The target was sporulation initiation phosphotransferase F from Verrucomicrobiota, or possibly one domain of it, with this sequence: MPRPLILTIDDSKALRLFIAKALANFQCDTDEASNGFNAFFAIERARPDLILLDVLMPVMEGWETLRRLKAAPELADIPVIMLTSPADRPLIAELLTMGAAGTVMKPFNEAALLEAIKPVLKLKPAKR

Its site was largely helical, comprising Phe37, Asn38, Phe40, Phe41, Glu44, Arg45 and Arg68, with Asp31 on a strand and Ala46, Met60, Ala72, Glu74 and Leu75 in loops.

The starting binder was an antibody Fv: VH: QVQLQESGPGLVKPSETLSLTCTVSGFTSSLTLFHWVRQAPGKGLEWLGVINGSGLSKYNTPFTSRLTISVDTSKNQFSLKLSSVTAADTAVYYCARMRSGALDHWGQGTLVTVSS VL: EIVLTQSPDFQSVTPKEKVTITCRASQSVNKNLHWYQQKPDQSPKLLIKHASTLVSGIPSRFSGSGSGTDFTLTINSLEAEDAATYYCQQSQDSKTTFGQGTKLEIK

Predicted structure:
């Protein structure tokens, strides 16, 4: 597999930086977006192999972004892992029904992030 | 094959609203990005804004107070309205399709002149 | 906003010569940089996408290179029909931008 592309959609710059740093240990490319429009622009620019999608930004925007991704036949195959908070726990079953490939609960460390990714995307460790 | 065609009045009076429509033929999806770009006589290309079939849009910063871009998916059309025009808004206006970040299809352009 | 600065603004060139046009971005655009040709009274035409990918139907004398902030469009053996204005465009940011243009004229 060529270098997979992972897109992070989250309005927190600190979280996007944390995720990018964690993924820098692997042979993959990363992209990011801070809101829903920039997410779809980034997807049109380069189709990702995995999307990490925040629910908290406003909650409806993350939900709406997932809905639009899964409603588009050309994008529905892209696995989406939701970045959730404890407040989102009642929504998790519904997010999975909408087609999310998984969830990871904030706050998370690198190990928790990678365990959430493992079932949907194989990552090779970075060389050096 | 995607084809784009601009239409609208070629003459607009100062302080009024410039209104243009781009009609798109061929395959489109709700995620396809369409842009408005203009070019004043003898000048370079100036990006105005972008919209997708779902109505999500973004505008070039100088135009945010005057520019509205909208879409009518039932007619395969998207439109531009630019309010409070002056002679500085005289330009050829292009619509264009974006694919993988590149503007791979352009309309023929329509000249809009702002004059009393 | 990502500003693209082209160089030169204008160049008078002899047929068969190698021509280079540069585009410098104010911040990294990775390879999300595209080149267009515009002849008088015509719409822009996409030549090169993603810094270096030649678009189908474009003559092989056109090539592009670069990544990050510094990009080059090269015409390896200029033809008279290549007299036009050339623009770079970035798609790294959703507020896409164009360079100011480089006009090529034949001597």
């Amino acid at each position: 597999m060529p270098r997979p592309l992972i897109l992070t959609i989250d309005d927190s710059k600190a979280l996007r930086l944390f995720i990018a740093k964690a993924l820098a240990n692997f042979q993959c490319d990363t992209d990011e977006a801070s809101n829903g429009f920039n997410a779809f622009f980034a997807i049109e620019r380069a189709r990702p192999d995995l999307i990490l999608l925040d629910v908290l930004m406003p909650v409806m925007e993350g939900w709406e972004t997932l809905r639009r991704l899964k409603a588009a036949p050309e994008l529905a195959d892209i696995p989406v892992i939701m970045l959730t908070s404890p407040a989102d726990r009642p929504l998790i079953a519904e997010l999975l029904t909408m087609g999310a490939a998984g969830t990871v609960m904030k706050p998370f460390n690198e190990a928790a992030l990678l365990e959430a990714i493992k079932p949907v995307l194989k990552l090779k460790p970075a060389k050096r | 094959q995607v084809q784009l065609q601009e239409s609208g009045p070629g003459l607009v009076k100062p302080s009024e609203t410039l209104s243009l429509t781009c009609t798109v033929s061929g395959f489109t999806s709700s995620l396809t990005l369409f842009h408005w770009v203009r070019q004043a006589p003898g000048k370079g290309l100036e990006w105005l804004g972008v919209i997708n079939g779902s109505g999500l849009s973004k505008y070039n910063t100088p135009f945010t107070s005057r520019l509205t871009i909208s879409v009518d998916t039932s007619k395969n059309q998207f439109s531009l309205k630019l309010s409070s025009v002056t002679a500085a808004d005289t330009a050829v206006y292009y619509c264009a399709r974006m694919r993988s970040g590149a503007l791979d299809h352009w309309g023929q352009g329509t000249l809009v002149t702002v004059s009393s | 906003e990502i500003v693209l600065t082209q160089s030169p603004d204008f160049q008078s060139v002899t047929p068969k010569e190698k021509v280079t046009i540069t585009c410098r971005a104010s911040q990294s655009v990775n390879k999300n940089l595209h080149w267009y040709q515009q002849k008088p009274d015509q719409s822009p035409k996409l030549l090169i996408k993603h810094a270096s990918t030649l678009v189908s139907g474009i003559p092989s004398r056109f090539s592009g290179s670069g990544s990050g902030t510094d990009f080059t469009l090269t015409i390896n053996s200029l033809e008279a029909e290549d007299a036009a204005t050339y623009y770079c465009q970035q798609s790294q940011d959703s507020k896409t931008t164009f360079g100011q243009g480089t006009k090529l004229e034949i001597k």

Binder residues carry H: or L: for the heavy or light chain and are numbered sequentially along each; target residues have no prefix. All structures and outcomes came from computation, and none was measured.

At the start, H:Val50, H:Leu56, H:Lys58 and L:Ser94 surrounded Phe37, while H:Leu33, H:Met98 and L:Ser94 lay against Phe41. The CDR-H3 backbone hydrogen-bonded to Glu44, and the CDR-L3 backbone to Arg45. Each design was made from the best so far, called the baseline, and compared with it.

## Design 1: L:N32K

This design carried L:N32K and was predicted to bind far more weakly than the baseline. In CDR-L1, L:Asn32 had rested against Arg45. The variant could not be placed reliably on the target, but repulsion between lysine and arginine was a plausible cause.

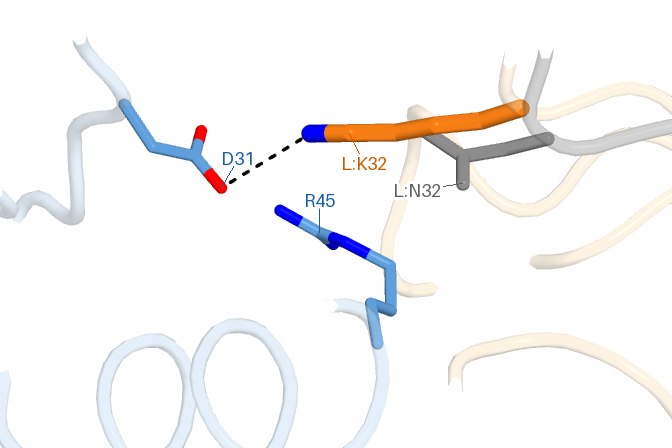
L:N32K beside Asp31 and Arg45, with the old side chain gray, the new one orange and target residues blue. These views use one predicted model apiece and draw its polar contacts as dashes; the text follows the consensus of the predictions, so the two can differ.

## Design 2: H:S100T

By the model's reckoning, the H:S100T variant was a weaker binder than the baseline. H:Ser100 in CDR-H3 had held Glu44 through backbone hydrogen bonds. Threonine's branched side chain may have disturbed that backbone, although the new pose was too uncertain to tell.

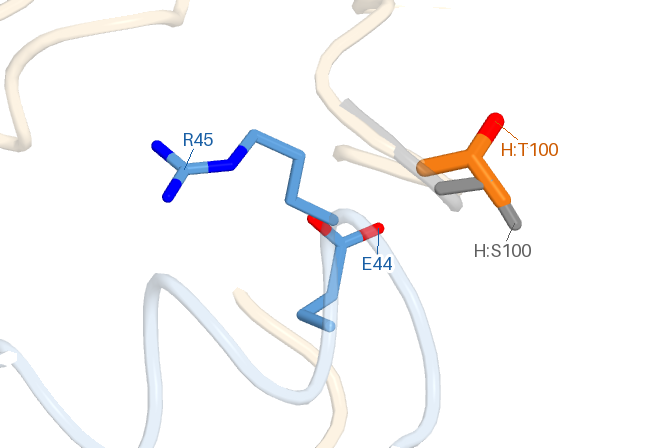
H:S100T with target Glu44 and Arg45.

## Design 3: H:M98K

In silico, the H:M98K variant's affinity declined sharply relative to the baseline. H:Met98 in CDR-H3 had packed against Phe41. No dependable pose emerged with lysine, which probably brought a charge into a hydrophobic contact where it was costly to bury.

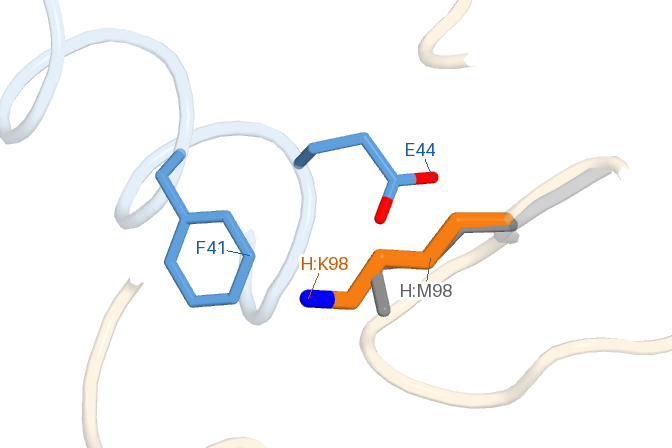
H:M98K laid onto the earlier design's pose, with target Phe41 and Glu44.

## Design 4: H:S57L

The binder carrying H:S57L underperformed the baseline in predicted binding. H:Ser57 in CDR-H2 had only grazed Phe37, and the variant's placement was unresolved, so the contacts did not explain the loss.

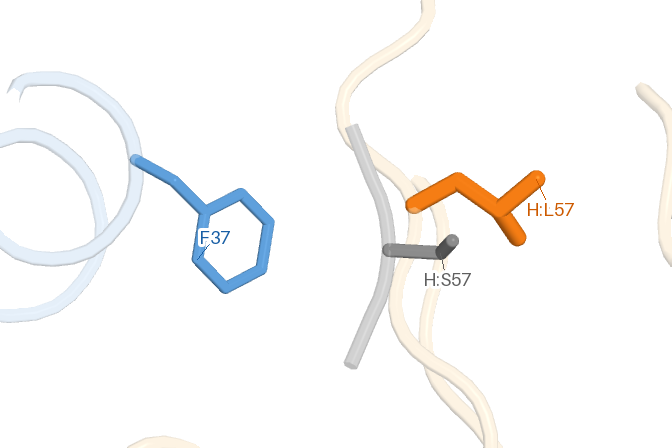
H:S57L beside target Phe37.

## Design 5: H:S54V

The model rated the H:S54V variant about as good a binder as the baseline. H:Ser54 in CDR-H2 had scarcely reached Arg68, whereas valine packed against it and added a backbone hydrogen bond. Elsewhere, H:Ser30 gained hydrogen bonds to Glu74 and H:Leu31 met Ile43, but L:Asn32 lost Arg45. These changes may have offset one another, and serine stayed.

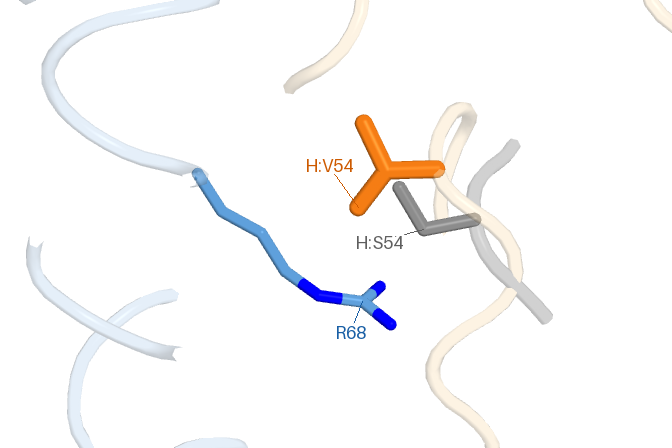
H:S54V beside target Arg68.

## Design 6: L:S91Y

With L:S91Y, computed affinity fell far below the baseline's. L:Ser91 in CDR-L3 had made a backbone hydrogen bond to Arg45. The variant gave no trustworthy pose, but a bulky ring may have crowded this part of the interface.

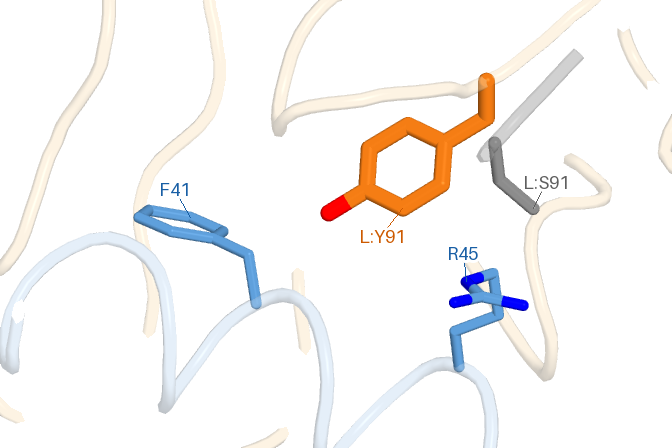
L:S91Y with target Phe41 and Arg45.

## Design 7: L:Q92R

This design carried L:Q92R and was predicted to bind less well than the baseline. L:Gln92, also in CDR-L3, had bonded to Arg45 through its backbone. A second arginine there may have been repelled, though the new contacts could not be established.

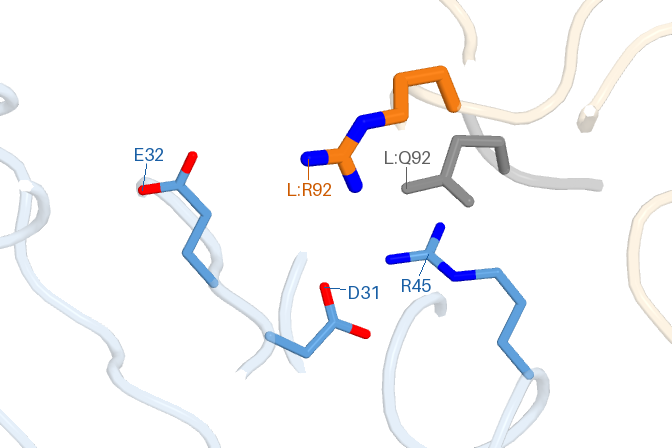
L:Q92R with target Asp31, Glu32 and Arg45.

## Design 8: H:S54M

By the model's reckoning, the H:S54M variant was a stronger binder than the baseline. Where serine had merely brushed Arg68, methionine lay against Phe40. Its long, flexible side chain apparently reached an aromatic surface that serine and valine had not. The edit was carried forward.

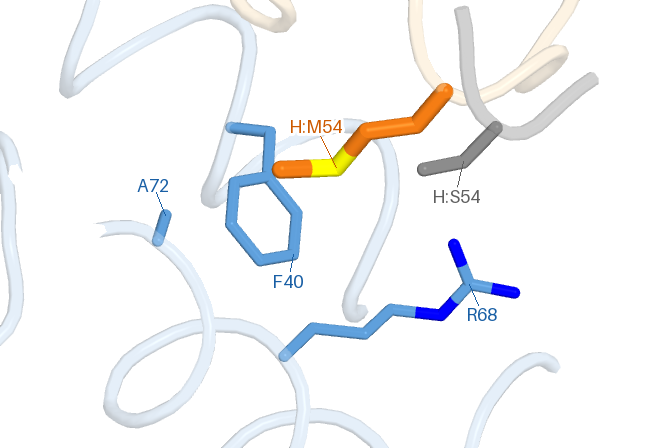
H:S54M with target Phe40, Arg68 and Ala72.

## Design 9: L:N32Y

In silico, adding L:N32Y improved affinity over the baseline. Tyrosine kept asparagine's packing against Arg45 and extended it to Ala46. L:Ser91 also gained contact with Phe41, while H:Leu56 lost one with Phe40. A broad, uncharged ring can lie along an arginine, which may explain why it suited this position when lysine had not. The edit joined H:S54M in the baseline.

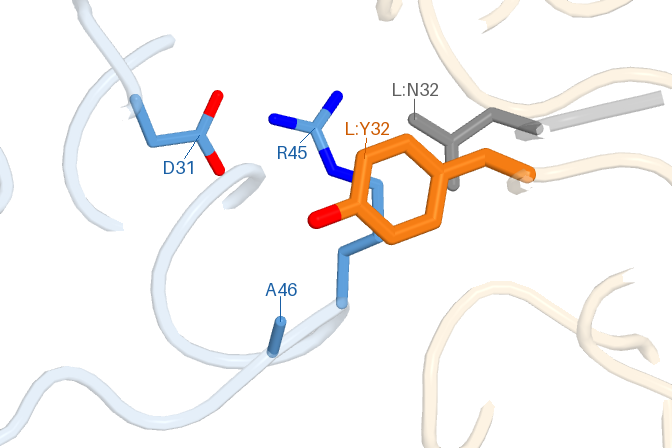
L:N32Y with target Asp31, Arg45 and Ala46.

## Design 10: H:L33M

The binder carrying H:L33M roughly matched the baseline in predicted binding. H:Leu33 in CDR-H1 had touched Phe41 and Glu44; methionine kept both and added Phe37 and Phe40. The cost of ordering a more flexible side chain may have cancelled the extra packing. Leucine was retained.

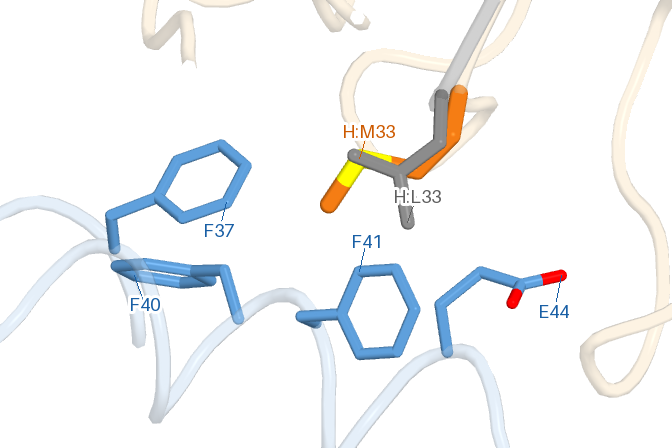
H:L33M with target Phe37, Phe40, Phe41 and Glu44.

## Design 11: L:Y32D

The model rated the L:Y32D variant a weaker binder than the baseline. Aspartate gave up tyrosine's packing against Arg45 and Ala46 and formed no lasting contact. H:Ser30 gained a hydrogen bond to Glu74 and H:Leu31 met Ile43 and Glu44, but H:Val50 lost Phe37, H:Met54 lost a contact with Arg68, and H:Lys58 lost its hydrogen bond to Asn38. An opposite charge near Arg45 seemed a poor substitute for the ring, and tyrosine stayed.

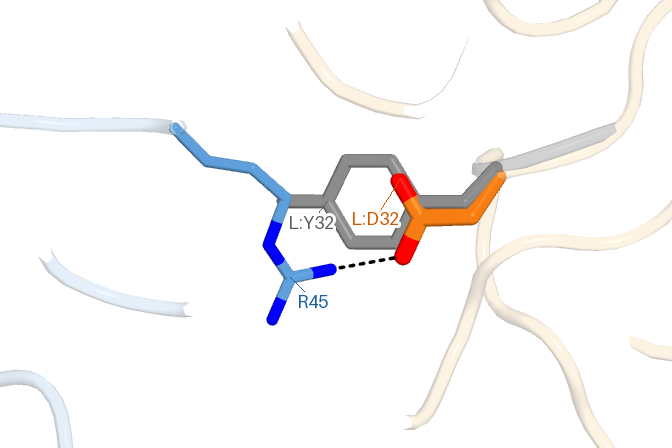
L:Y32D beside target Arg45, with the old binder laid onto the new pose.

## Design 12: L:S91N

With L:S91N, computed affinity declined steeply from the baseline. Asparagine kept the backbone hydrogen bond to Arg45 but packed against that residue instead of Phe41. H:Met98 also lost Phe41, and H:Val50 and L:Ser94 lost Phe37. New contacts of H:Leu31 with Glu74, H:Val50 with Phe41 and H:Leu56 with Phe40 did not compensate. Together with the tyrosine result, this suggested that the position had room only for a small residue.

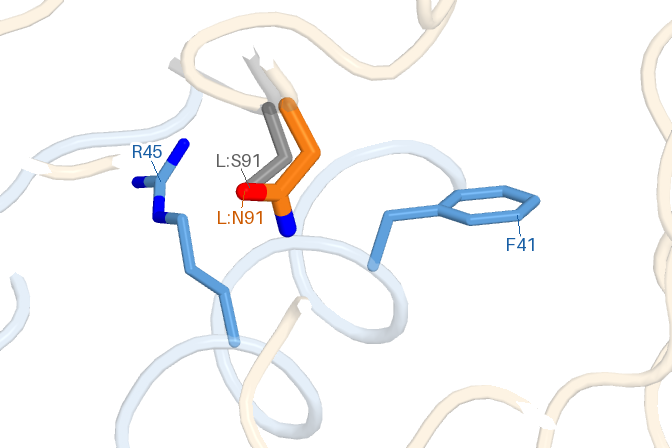
L:S91N with target Phe41 and Arg45.

## Design 13: H:M98V

This design carried H:M98V and fell far short of the baseline in predicted binding. Valine touched Glu44 in place of Phe41. Although H:Lys58 picked up Phe41, L:Ser91 lost it, and H:Val50 and L:Ser94 lost Phe37. Lysine had been long but charged, and valine was nonpolar but short, so the position appeared to need both reach and hydrophobicity.

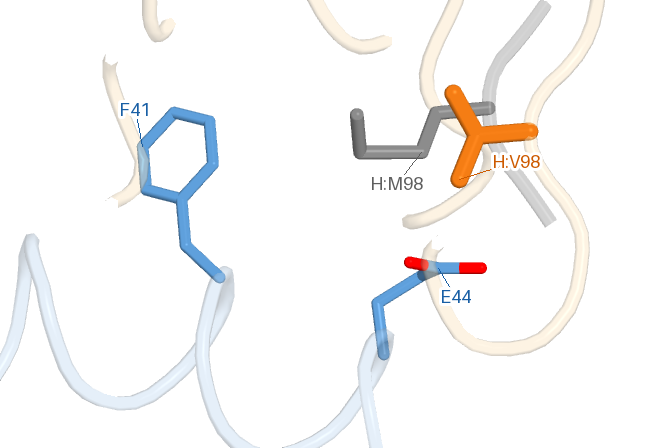
H:M98V with target Phe41 and Glu44.

## Design 14: H:M54E

By the model's reckoning, the H:M54E variant bound more strongly than the baseline. Methionine had by then been packing against both Phe40 and Arg68; glutamate exchanged this for a salt bridge with Arg68. Elsewhere, L:Tyr32 gained packing and a hydrogen bond with Asp31, while H:Leu31 lost Leu75. Glutamate probably helped by combining length with a complementary charge, and it was carried forward.

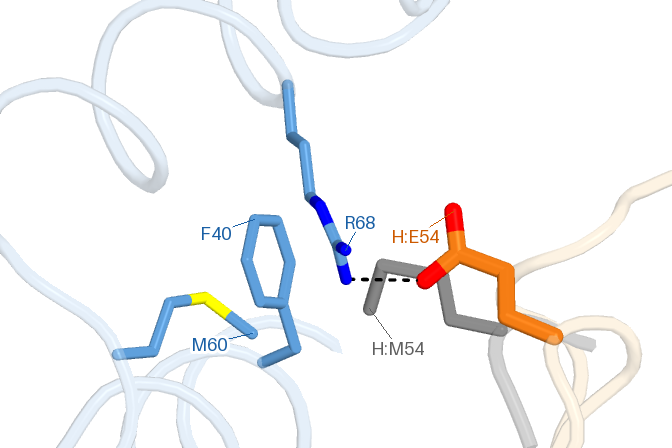
H:M54E with target Phe40, Met60 and Arg68.

## Design 15: L:H50Y

In silico, the L:H50Y variant's affinity declined relative to the baseline. Both histidine and tyrosine at this CDR-L2 position hydrogen-bonded to the backbone of Arg45, and H:Leu31 regained Leu75. The contacts left the decline unexplained, and histidine stayed.

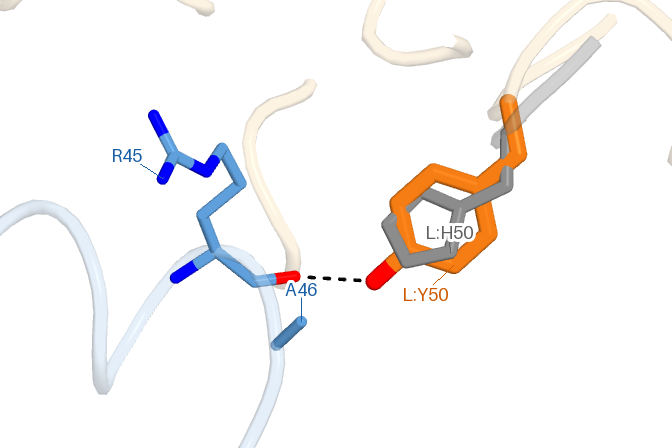
L:H50Y with target Arg45 and Ala46.

## Design 16: H:L31N

The binder carrying H:L31N was predicted to bind about as well as the baseline. Asparagine rested against Phe40 as leucine had, suggesting that this CDR-H1 position tolerated a polar residue of similar size. The edit was not kept.

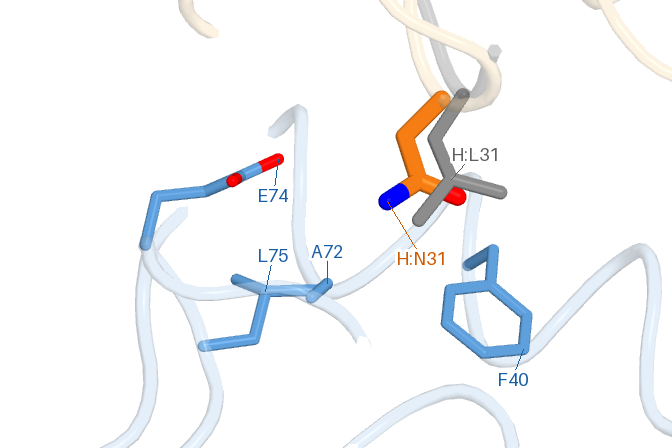
H:L31N with target Phe40, Ala72, Glu74 and Leu75.

## What the predictions favored

The best binder in the predictions was design 14, which differed from the start by H:S54E/L:N32Y: VH: QVQLQESGPGLVKPSETLSLTCTVSGFTSSLTLFHWVRQAPGKGLEWLGVINGEGLSKYNTPFTSRLTISVDTSKNQFSLKLSSVTAADTAVYYCARMRSGALDHWGQGTLVTVSS VL: EIVLTQSPDFQSVTPKEKVTITCRASQSVNKYLHWYQQKPDQSPKLLIKHASTLVSGIPSRFSGSGSGTDFTLTINSLEAEDAATYYCQQSQDSKTTFGQGTKLEIK

It was predicted to bind far better than the start, with moderate confidence in its modelled interface.

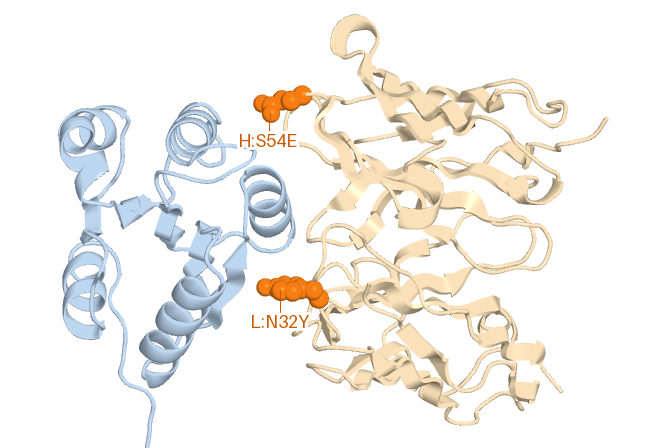
The final complex, with the target pale blue, the binder pale orange and the H:S54E/L:N32Y side chains as orange spheres.

The predictions favored preserving the packing around Phe37 and Phe41, especially a long, nonpolar side chain at H:98 and a small one at L:91. H:Leu33, H:Val50, H:Leu56, H:Lys58 and L:Ser94 completed that patch, the last two also hydrogen-bonding to Asn38. Backbone hydrogen bonds tied H:Arg99, H:Ser100 and H:Gly101 to Glu44, and L:Ser91 and L:Gln92 to Arg45.

Around this core, they favored tyrosine at L:32, against Asp31, Arg45 and Ala46, and a long side chain at H:54, best of all glutamate paired with Arg68. They disfavored positive charge near Arg45, aspartate in place of L:Tyr32, larger residues at L:91, and a charged or short residue at H:98. H:Ser57, H:Ser100 and L:His50 were each preferred to the one alternative tried, while H:31 and H:33 each accepted a substitution without predicted gain.